Engineer: This site mixes charged and polar side chains with exposed backbone and small hydrophobic patches, so a binder must make up for the hydrogen bonds to water that it displaces. The target is an auto-transporter adhesin head GIN domain-containing protein from unclassified Gemmatimonadota, and the binder is an 87-residue helical minibinder.

Target sequence: MESEMKRQFRGAAFAAAPFLIGSAAHAQWSTPYSAPRNAVVDATGANKLEVEAAAGSLRVEGKPGLRQVQVTGTARSSSQQILNRIKLIAERRGDVVFIKADMPDQDWRLDGDNYSAALDLVIEVPQGINADVADGSGDTKIMNVGSLDATDSRLRMSVAM

Starting binder: SEAIRLLEEALEGYKEAAEEAIEELEELLEEIIELIEEAGEEGILSEKEVKRAIKKAEFFIQAEIDNVENQRNDFTASVQNAISALQ

The two are predicted to dock like this:
Amino acid sequence: MESEMKRQFRGAAFAAAPFLIGSAAHAQWSTPYSAPRNAVVDATGANKLEVEAAAGSLRVEGKPGLRQVQVTGTARSSSQQILNRIKLIAERRGDVVFIKADMPDQDWRLDGDNYSAALDLVIEVPQGINADVADGSGDTKIMNVGSLDATDSRLRMSVAM
Amino acid sequence: SEAIRLLEEALEGYKEAAEEAIEELEELLEEIIELIEEAGEEGILSEKEVKRAIKKAEFFIQAEIDNVENQRNDFTASVQNAISALQ
Repeated sequence: MESEMKRQFRGAAFAAAPFLIGSAAHAQWSTPYSAPRNAVVDATGANKLEVEAAAGSLRVEGKPGLRQVQVTGTARSSSQQILNRIKLIAERRGDVVFIKADMPDQDWRLDGDNYSAALDLVIEVPQGINADVADGSGDTKIMNVGSLDATDSRLRMSVAM
Repeated sequence: SEAIRLLEEALEGYKEAAEEAIEELEELLEEIIELIEEAGEEGILSEKEVKRAIKKAEFFIQAEIDNVENQRNDFTASVQNAISALQ
């Protein structure tokens, strides 16, 4: 088990072959690469959710009976290397649950390639939590939270109590 | 329970394997940079070519490190969900 897992990781480390980029040349203008980005964060005693979103859809849904924040994410990108750089940060910070879509910086582009990267998030939270949402640039839908503060979002937000 | 204990042990083993893979990737990057710098000293690469090659190596290796971290994090969430389902 452990040796096979190490071999799996080492195989991925050496799979930085340029032909994957070349094979995806048609995909430069779409997001054919995808992978899950999931997390579970204890929310017992938390009173605030902070979300730093990015490109991609965002759904925040308050649910009765939850004592944790459950994040179901789908990373999407134009290449495997870009996909690898899309990260979900999810952690408890005192009485705050912090969620961040950590996207690669566009200035790193290889060979002048255009790139596409998104992280679609569905975040289920304890009903009544206070939500702060920032930096979203996709469709955003927020339901059944205690309060909402939203900044730097570029698209329409739907809020339901 | 015995199933929960085994899942927790698998998670810890997975995290240890991920940490070791990251360390190996960091060592590989250092070796790659050293080779690129040697090529620059030998005149095979110009200073601009050295800088560009190092930047590319850093990007590719960091992308593989990020992949290991992403797989570890997703496995962690999967184990947490499995434990919850057994309780």

Analyst: All structures and binding outcomes here are computed rather than measured. Each step makes substitutions in the best binder so far, the reference, and is judged against it.

Engineer: Tell me plainly whether E64Q+D66F helps or harms binding.

Analyst: It harms predicted binding severely. In the reference, binder D66 forms salt bridges with target R85 and K87, while binder E64 only grazes the target. The variant has no reliable pose. Phenylalanine cannot keep those bridges, a plausible cost, but neither substitution is tested alone.

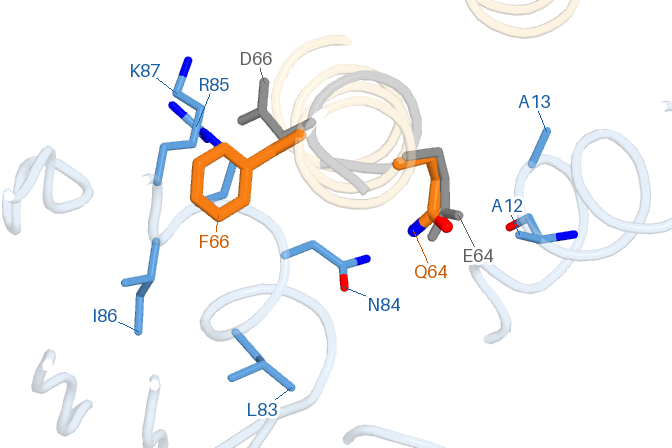
E64Q+D66F is overlaid on the reference pose near target N84, R85 and K87, with old side chains gray, new ones orange and target residues blue. Only one of the repeated predictions is pictured each time, with dashes for its possible hydrogen bonds; the text counts only contacts that most of the models share.

Engineer: True or false: D74N would favor binding.

Analyst: False; it is predicted to disfavor binding strongly. Binder D74 hydrogen-bonds to target N38, and the variant cannot be placed with confidence. Asparagine keeps the size and can still hydrogen-bond, so that contact alone does not explain the drop.

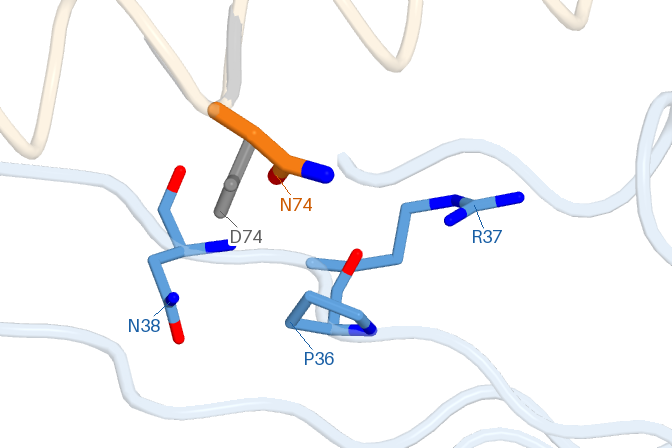
D74N is overlaid on the reference pose beside target P36, R37 and N38.

Engineer: Say we put in Q62S. Gain, loss, or no real change?

Analyst: No real change in predicted binding. Binder Q62 rests against target R85, and serine hydrogen-bonds to it instead. Binder A63 loses target Q81, and binder N70 loses its bond to the target I86 backbone. These changes may offset one another.

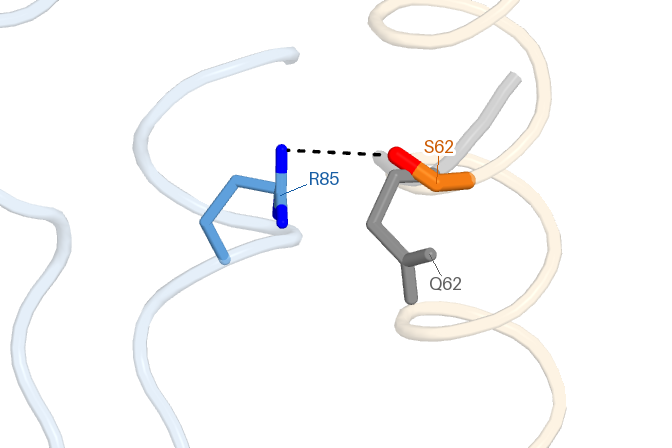
Q62S is shown with target R85.

Engineer: Does the A18E variant bind more tightly than the reference?

Analyst: No, computed binding is essentially unchanged. Binder A18 touches target F9, whereas glutamate finds no lasting partner. Binder Q71 also leaves that ring, and binder F60 leaves target L110, suggesting that these particular contacts are dispensable.

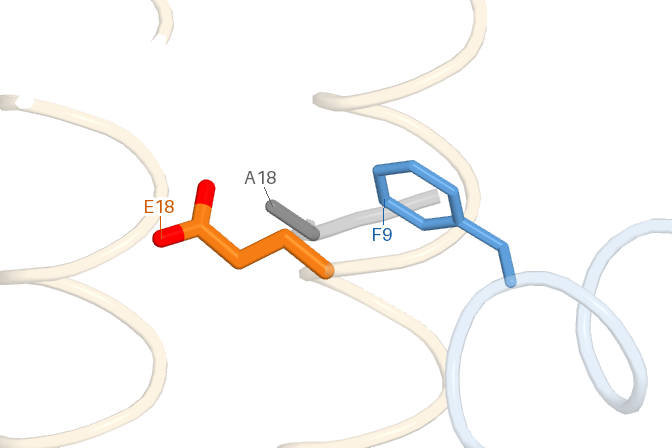
A18E is shown with target F9.

Engineer: Does A63N make the binder stick better?

Analyst: Yes, it improves predicted binding and becomes the reference. Asparagine keeps alanine's backbone hydrogen bond to target N84 and adds side-chain bonds to target N84 and the target Q81 backbone. An amide both donates and accepts, which may suit this polar spot. The pose also shifts, with the binder's first helix shedding some contact with target M5 and F9.

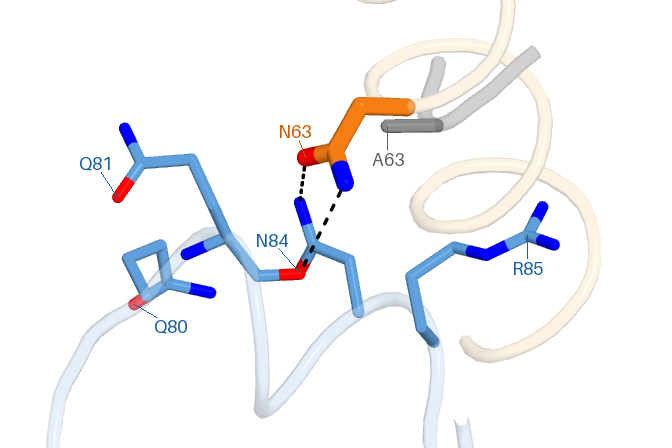
A63N is shown with target Q81, N84 and R85.

Engineer: Does N63Y+E69Y help or harm?

Analyst: It greatly harms modelled binding. Binder N63 is hydrogen-bonded to target Q81 and N84, while binder E69 hardly reaches target K87. No dependable pose emerges with the tyrosines. A bulky ring may fit poorly where the amide sits, though either substitution could be responsible.

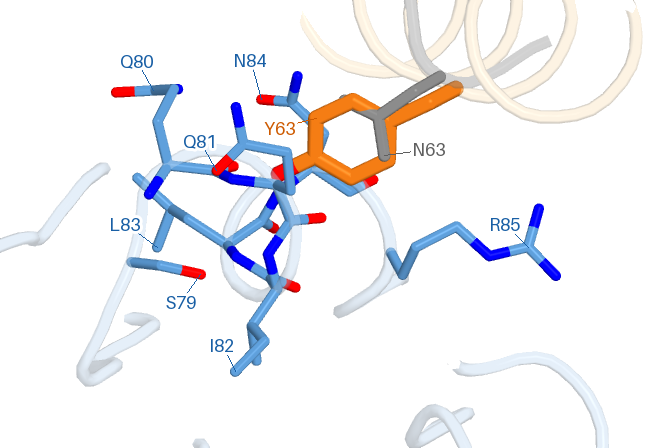
N63Y is overlaid on the reference pose near target Q81, N84 and R85.

Engineer: True or false: A18M+D66E would favor binding.

Analyst: False; predicted binding is far weaker. Binder A18 has no stable contact in this reference, while binder D66 lies against target N84 and pairs with target K87. The variant's placement is uncertain. Glutamate keeps the charge but reaches farther, so geometry may matter, although methionine's effect cannot be separated.

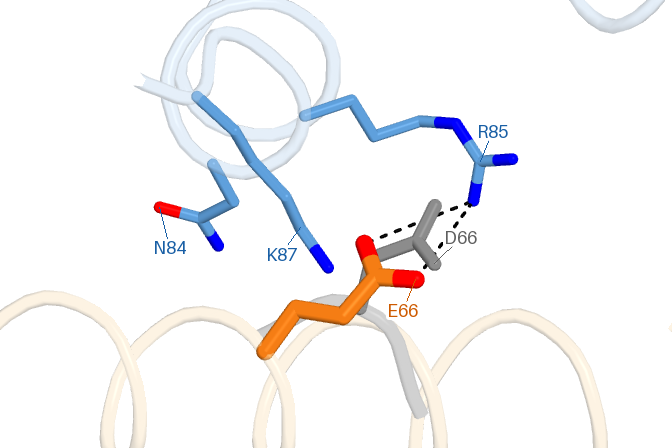
D66E is shown with target N84, R85 and K87.

Engineer: Suppose we introduce F59H+A77F. Gain, loss, or no real change?

Analyst: A predicted loss. Binder H59 keeps phenylalanine's contacts with target W108 and L110, and binder F77 adds target V40 to alanine's partners, target N38 and A39. But the pose shifts: binder D74 loses target P36 and N38, and binder Q80 loses target V40. A new salt bridge from binder E69 to target K87 apparently does not compensate.

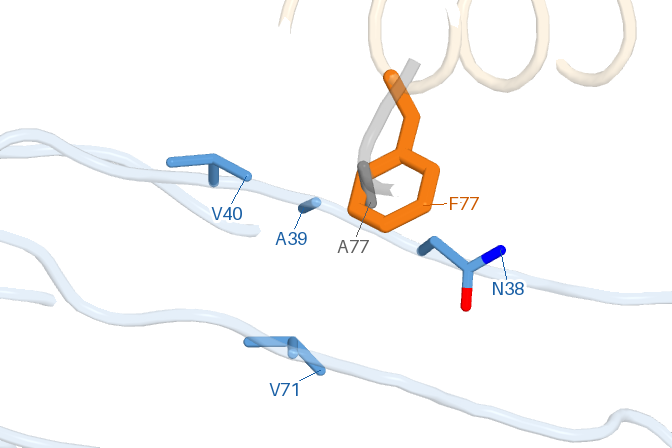
A77F is shown with target N38, A39 and V40.

Engineer: With binder N63 in place, does D74N bind more tightly?

Analyst: No; computed binding is much weaker. Binder D74 sits against target P36 and bonds to the target N38 backbone, and the variant again lacks a trustworthy pose. Binder N63 does not rescue this substitution.

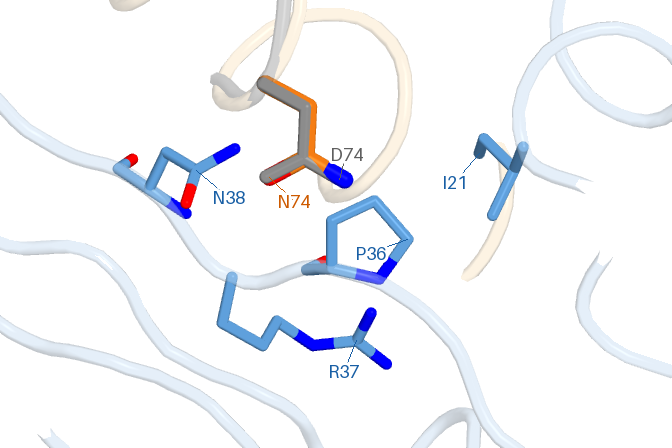
D74N is overlaid on the reference pose near target I21, P36, R37 and N38.

Engineer: Does N81S improve the binder's grip?

Analyst: No, predicted binding stays roughly level. Binder N81 skims target V40, Q68 and Q70, and serine skims only the valine. In the shifted pose, binder E69 pairs with target K87 and binder S84 bonds to target Q68, without evident benefit.

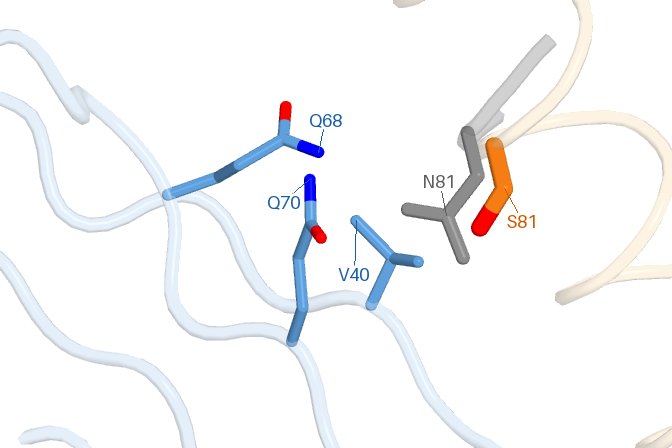
N81S is shown with target V40, Q68 and Q70.

Engineer: Tell me whether N70D helps or harms.

Analyst: It harms predicted binding badly. Binder N70 lies against target R37 and hydrogen-bonds to the target N84 backbone; aspartate yields no convincing pose. If the amide donates to a backbone carbonyl, a carboxylate could not replace it, even with an arginine nearby.

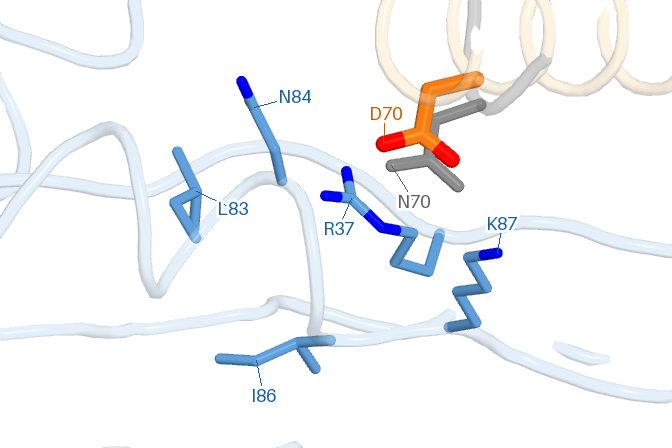
N70D is overlaid on the reference pose near target R37, N84 and I86.

Engineer: True or false: D74M would favor binding.

Analyst: False; it is expected to weaken binding sharply. Binder D74 meets target P36 and the target N38 backbone, while the variant has no settled placement. Methionine hydrogen-bonds poorly and may leave that backbone unsatisfied.

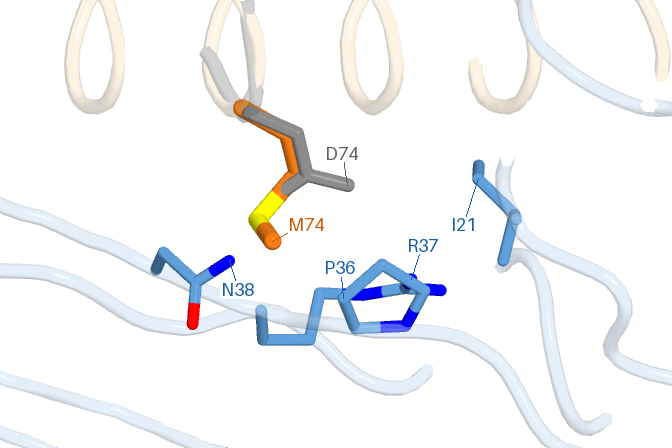
D74M is overlaid on the reference pose near target P36, R37 and N38.

Engineer: Say we build in N81L. Gain, loss, or no real change?

Analyst: A predicted gain, and the new reference carries A63N+N81L. Where asparagine only brushes the surface, leucine settles against target V40 and Q70, plausibly burying more nonpolar area. The pose shifts, binder S84 bonds to target Q68, and binder D74 loses its bond to the target N38 backbone. The serine's bond also appears with N81S, so leucine's packing is the likelier cause.

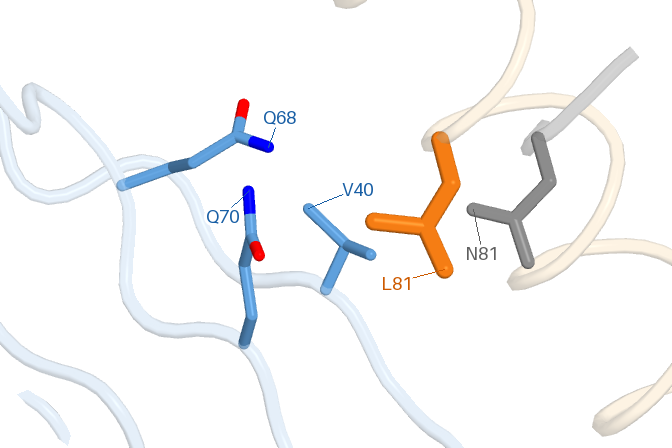
N81L is shown with target V40, Q68 and Q70.

Engineer: Does the E31R variant bind more tightly than that reference?

Analyst: No, modelled binding is essentially unchanged. Neither side chain at this first-helix position holds a target contact, which may be why reversing the charge matters little. The pose shifts and binder K55 meets target L110, but the reference stays.

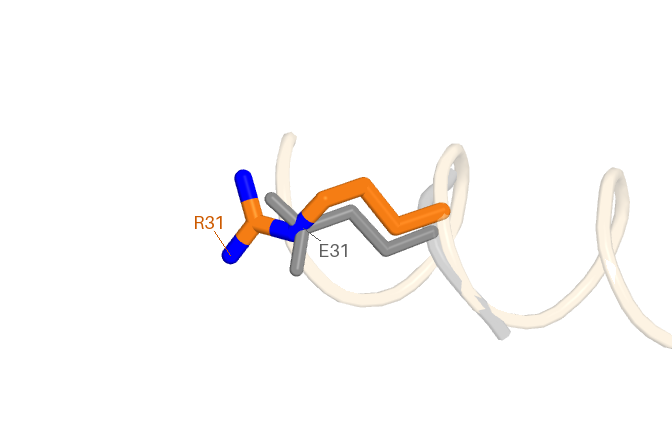
E31R is shown with the old binder overlaid on the new pose and no target residue near enough to draw.

Engineer: Does D74Q make it stick better?

Analyst: No, predicted binding stays about where it is. Binder D74 touches target P36 and bonds to target N38. In a shifted pose, glutamine lies along target P36, R37 and N38 and bonds to the last one's backbone. It is not carried forward, but it suggests that this reference needs no negative charge here.

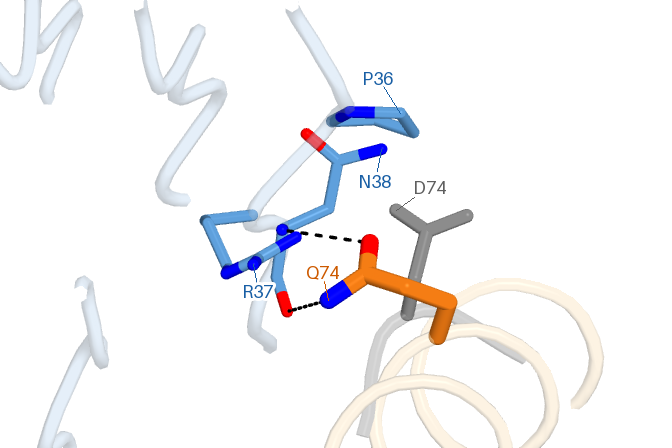
D74Q is shown with target P36, R37 and N38.

Engineer: Does N63A+D74N help or harm?

Analyst: It helps predicted binding and becomes the reference. Binder A63 gives up asparagine's side-chain bonds, keeps its backbone bond to target N84 and touches target R85. Binder N74 bonds to the backbone of target P36 and N38, where aspartate bonds only to the latter residue. As the pose shifts, binder R52 bonds to the target L110 backbone, and binder F59 and D66 meet target R85.

Neither substitution can take sole credit. Yet this design differs from the first D74N variant only by N81L, so the response to asparagine seems to depend on that leucine, about two helical turns away.

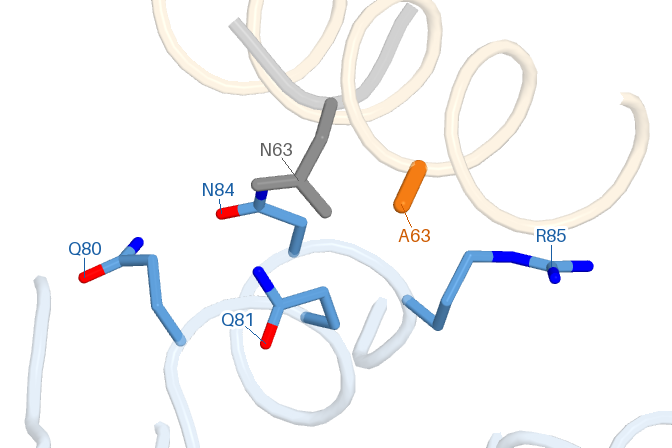
N63A is shown with target Q81, N84 and R85.

Engineer: True or false: Q62W+A63D would favor binding.

Analyst: False; computed binding falls steeply. Binder W62 loses glutamine's contact with target R85, and in the shifted pose binder R52 loses its bond to target L110. Binder D63 bonds to target N84 and forms a salt bridge with target R85, while binder E69 pairs with target K87. Burying charge costs hydration, which may offset such bridges, but the contacts do not single out a cause.

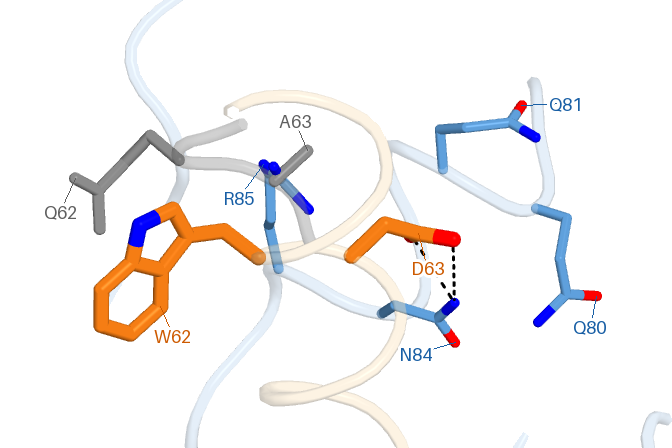
Q62W+A63D is shown with target Q81, N84 and R85.

Engineer: Say we make N67Q+S78T. Gain, loss, or no real change?

Analyst: No real change is predicted, so the reference stays. Binder Q67 keeps asparagine's packing against target N84 and adds a hydrogen bond, while binder position 78 has no regular partner either way. The shifted pose brings binder Y14, A17 and A18 onto target F9 but breaks the bond from binder R52 to target L110, perhaps an even trade.

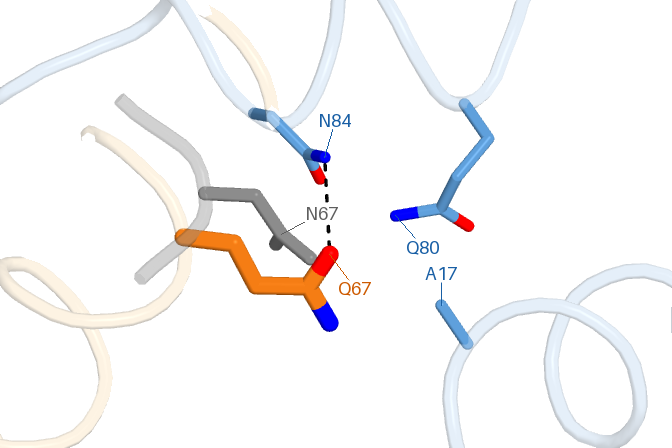
N67Q is shown with target A17, Q80 and N84.

Engineer: Which design is best overall?

Analyst: The one from the N63A+D74N step. With binder position 63 back to alanine, it differs from the start by D74N+N81L. Its predicted binding is far better than the start's, and its interface is modelled with confidence.

Final binder: SEAIRLLEEALEGYKEAAEEAIEELEELLEEIIELIEEAGEEGILSEKEVKRAIKKAEFFIQAEIDNVENQRNNFTASVQLAISALQ

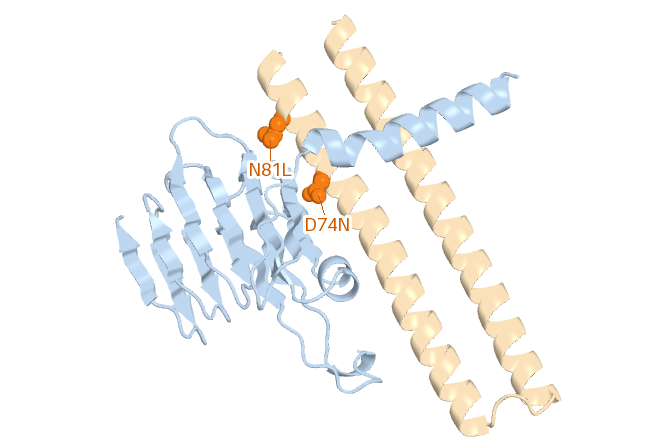
The final complex shows the target in pale blue and the binder in pale orange, with the D74N+N81L side chains as orange spheres.

Engineer: What does this target want from a binder?

Analyst: The predictions favor an interface carried by the binder's second helix, with packing at both ends and a polar middle. At one end, binder R52, K55 and K56 lay their long side chains against target L110, and the aromatic binder F59 meets target Q81, R85 and W108. At the other, small binder A77 fits against target N38 and A39, binder Q80 touches target V40, and hydrophobic binder L81 covers target V40 and Q70.

In between, they favor an aspartate at binder 66 for target R85 and K87, and amides at binder 70 and 74 for the target's backbone. The amide at 74 is conditional, faring well only in designs with binder L81. Binder 63 accepts alanine or asparagine, depending on the background, and binder 62 and 67 tolerate the modest polar substitutions tried.

They argue against aspartate at binder 70 and methionine at 74. Every pair that introduces phenylalanine, tyrosine or tryptophan along this face, or replaces binder D66, is also predicted to bind worse, though individual blame remains open. Extra hydrogen bonds or salt bridges alone do not ensure a predicted gain, and a substitution's value can change with the rest of the helix.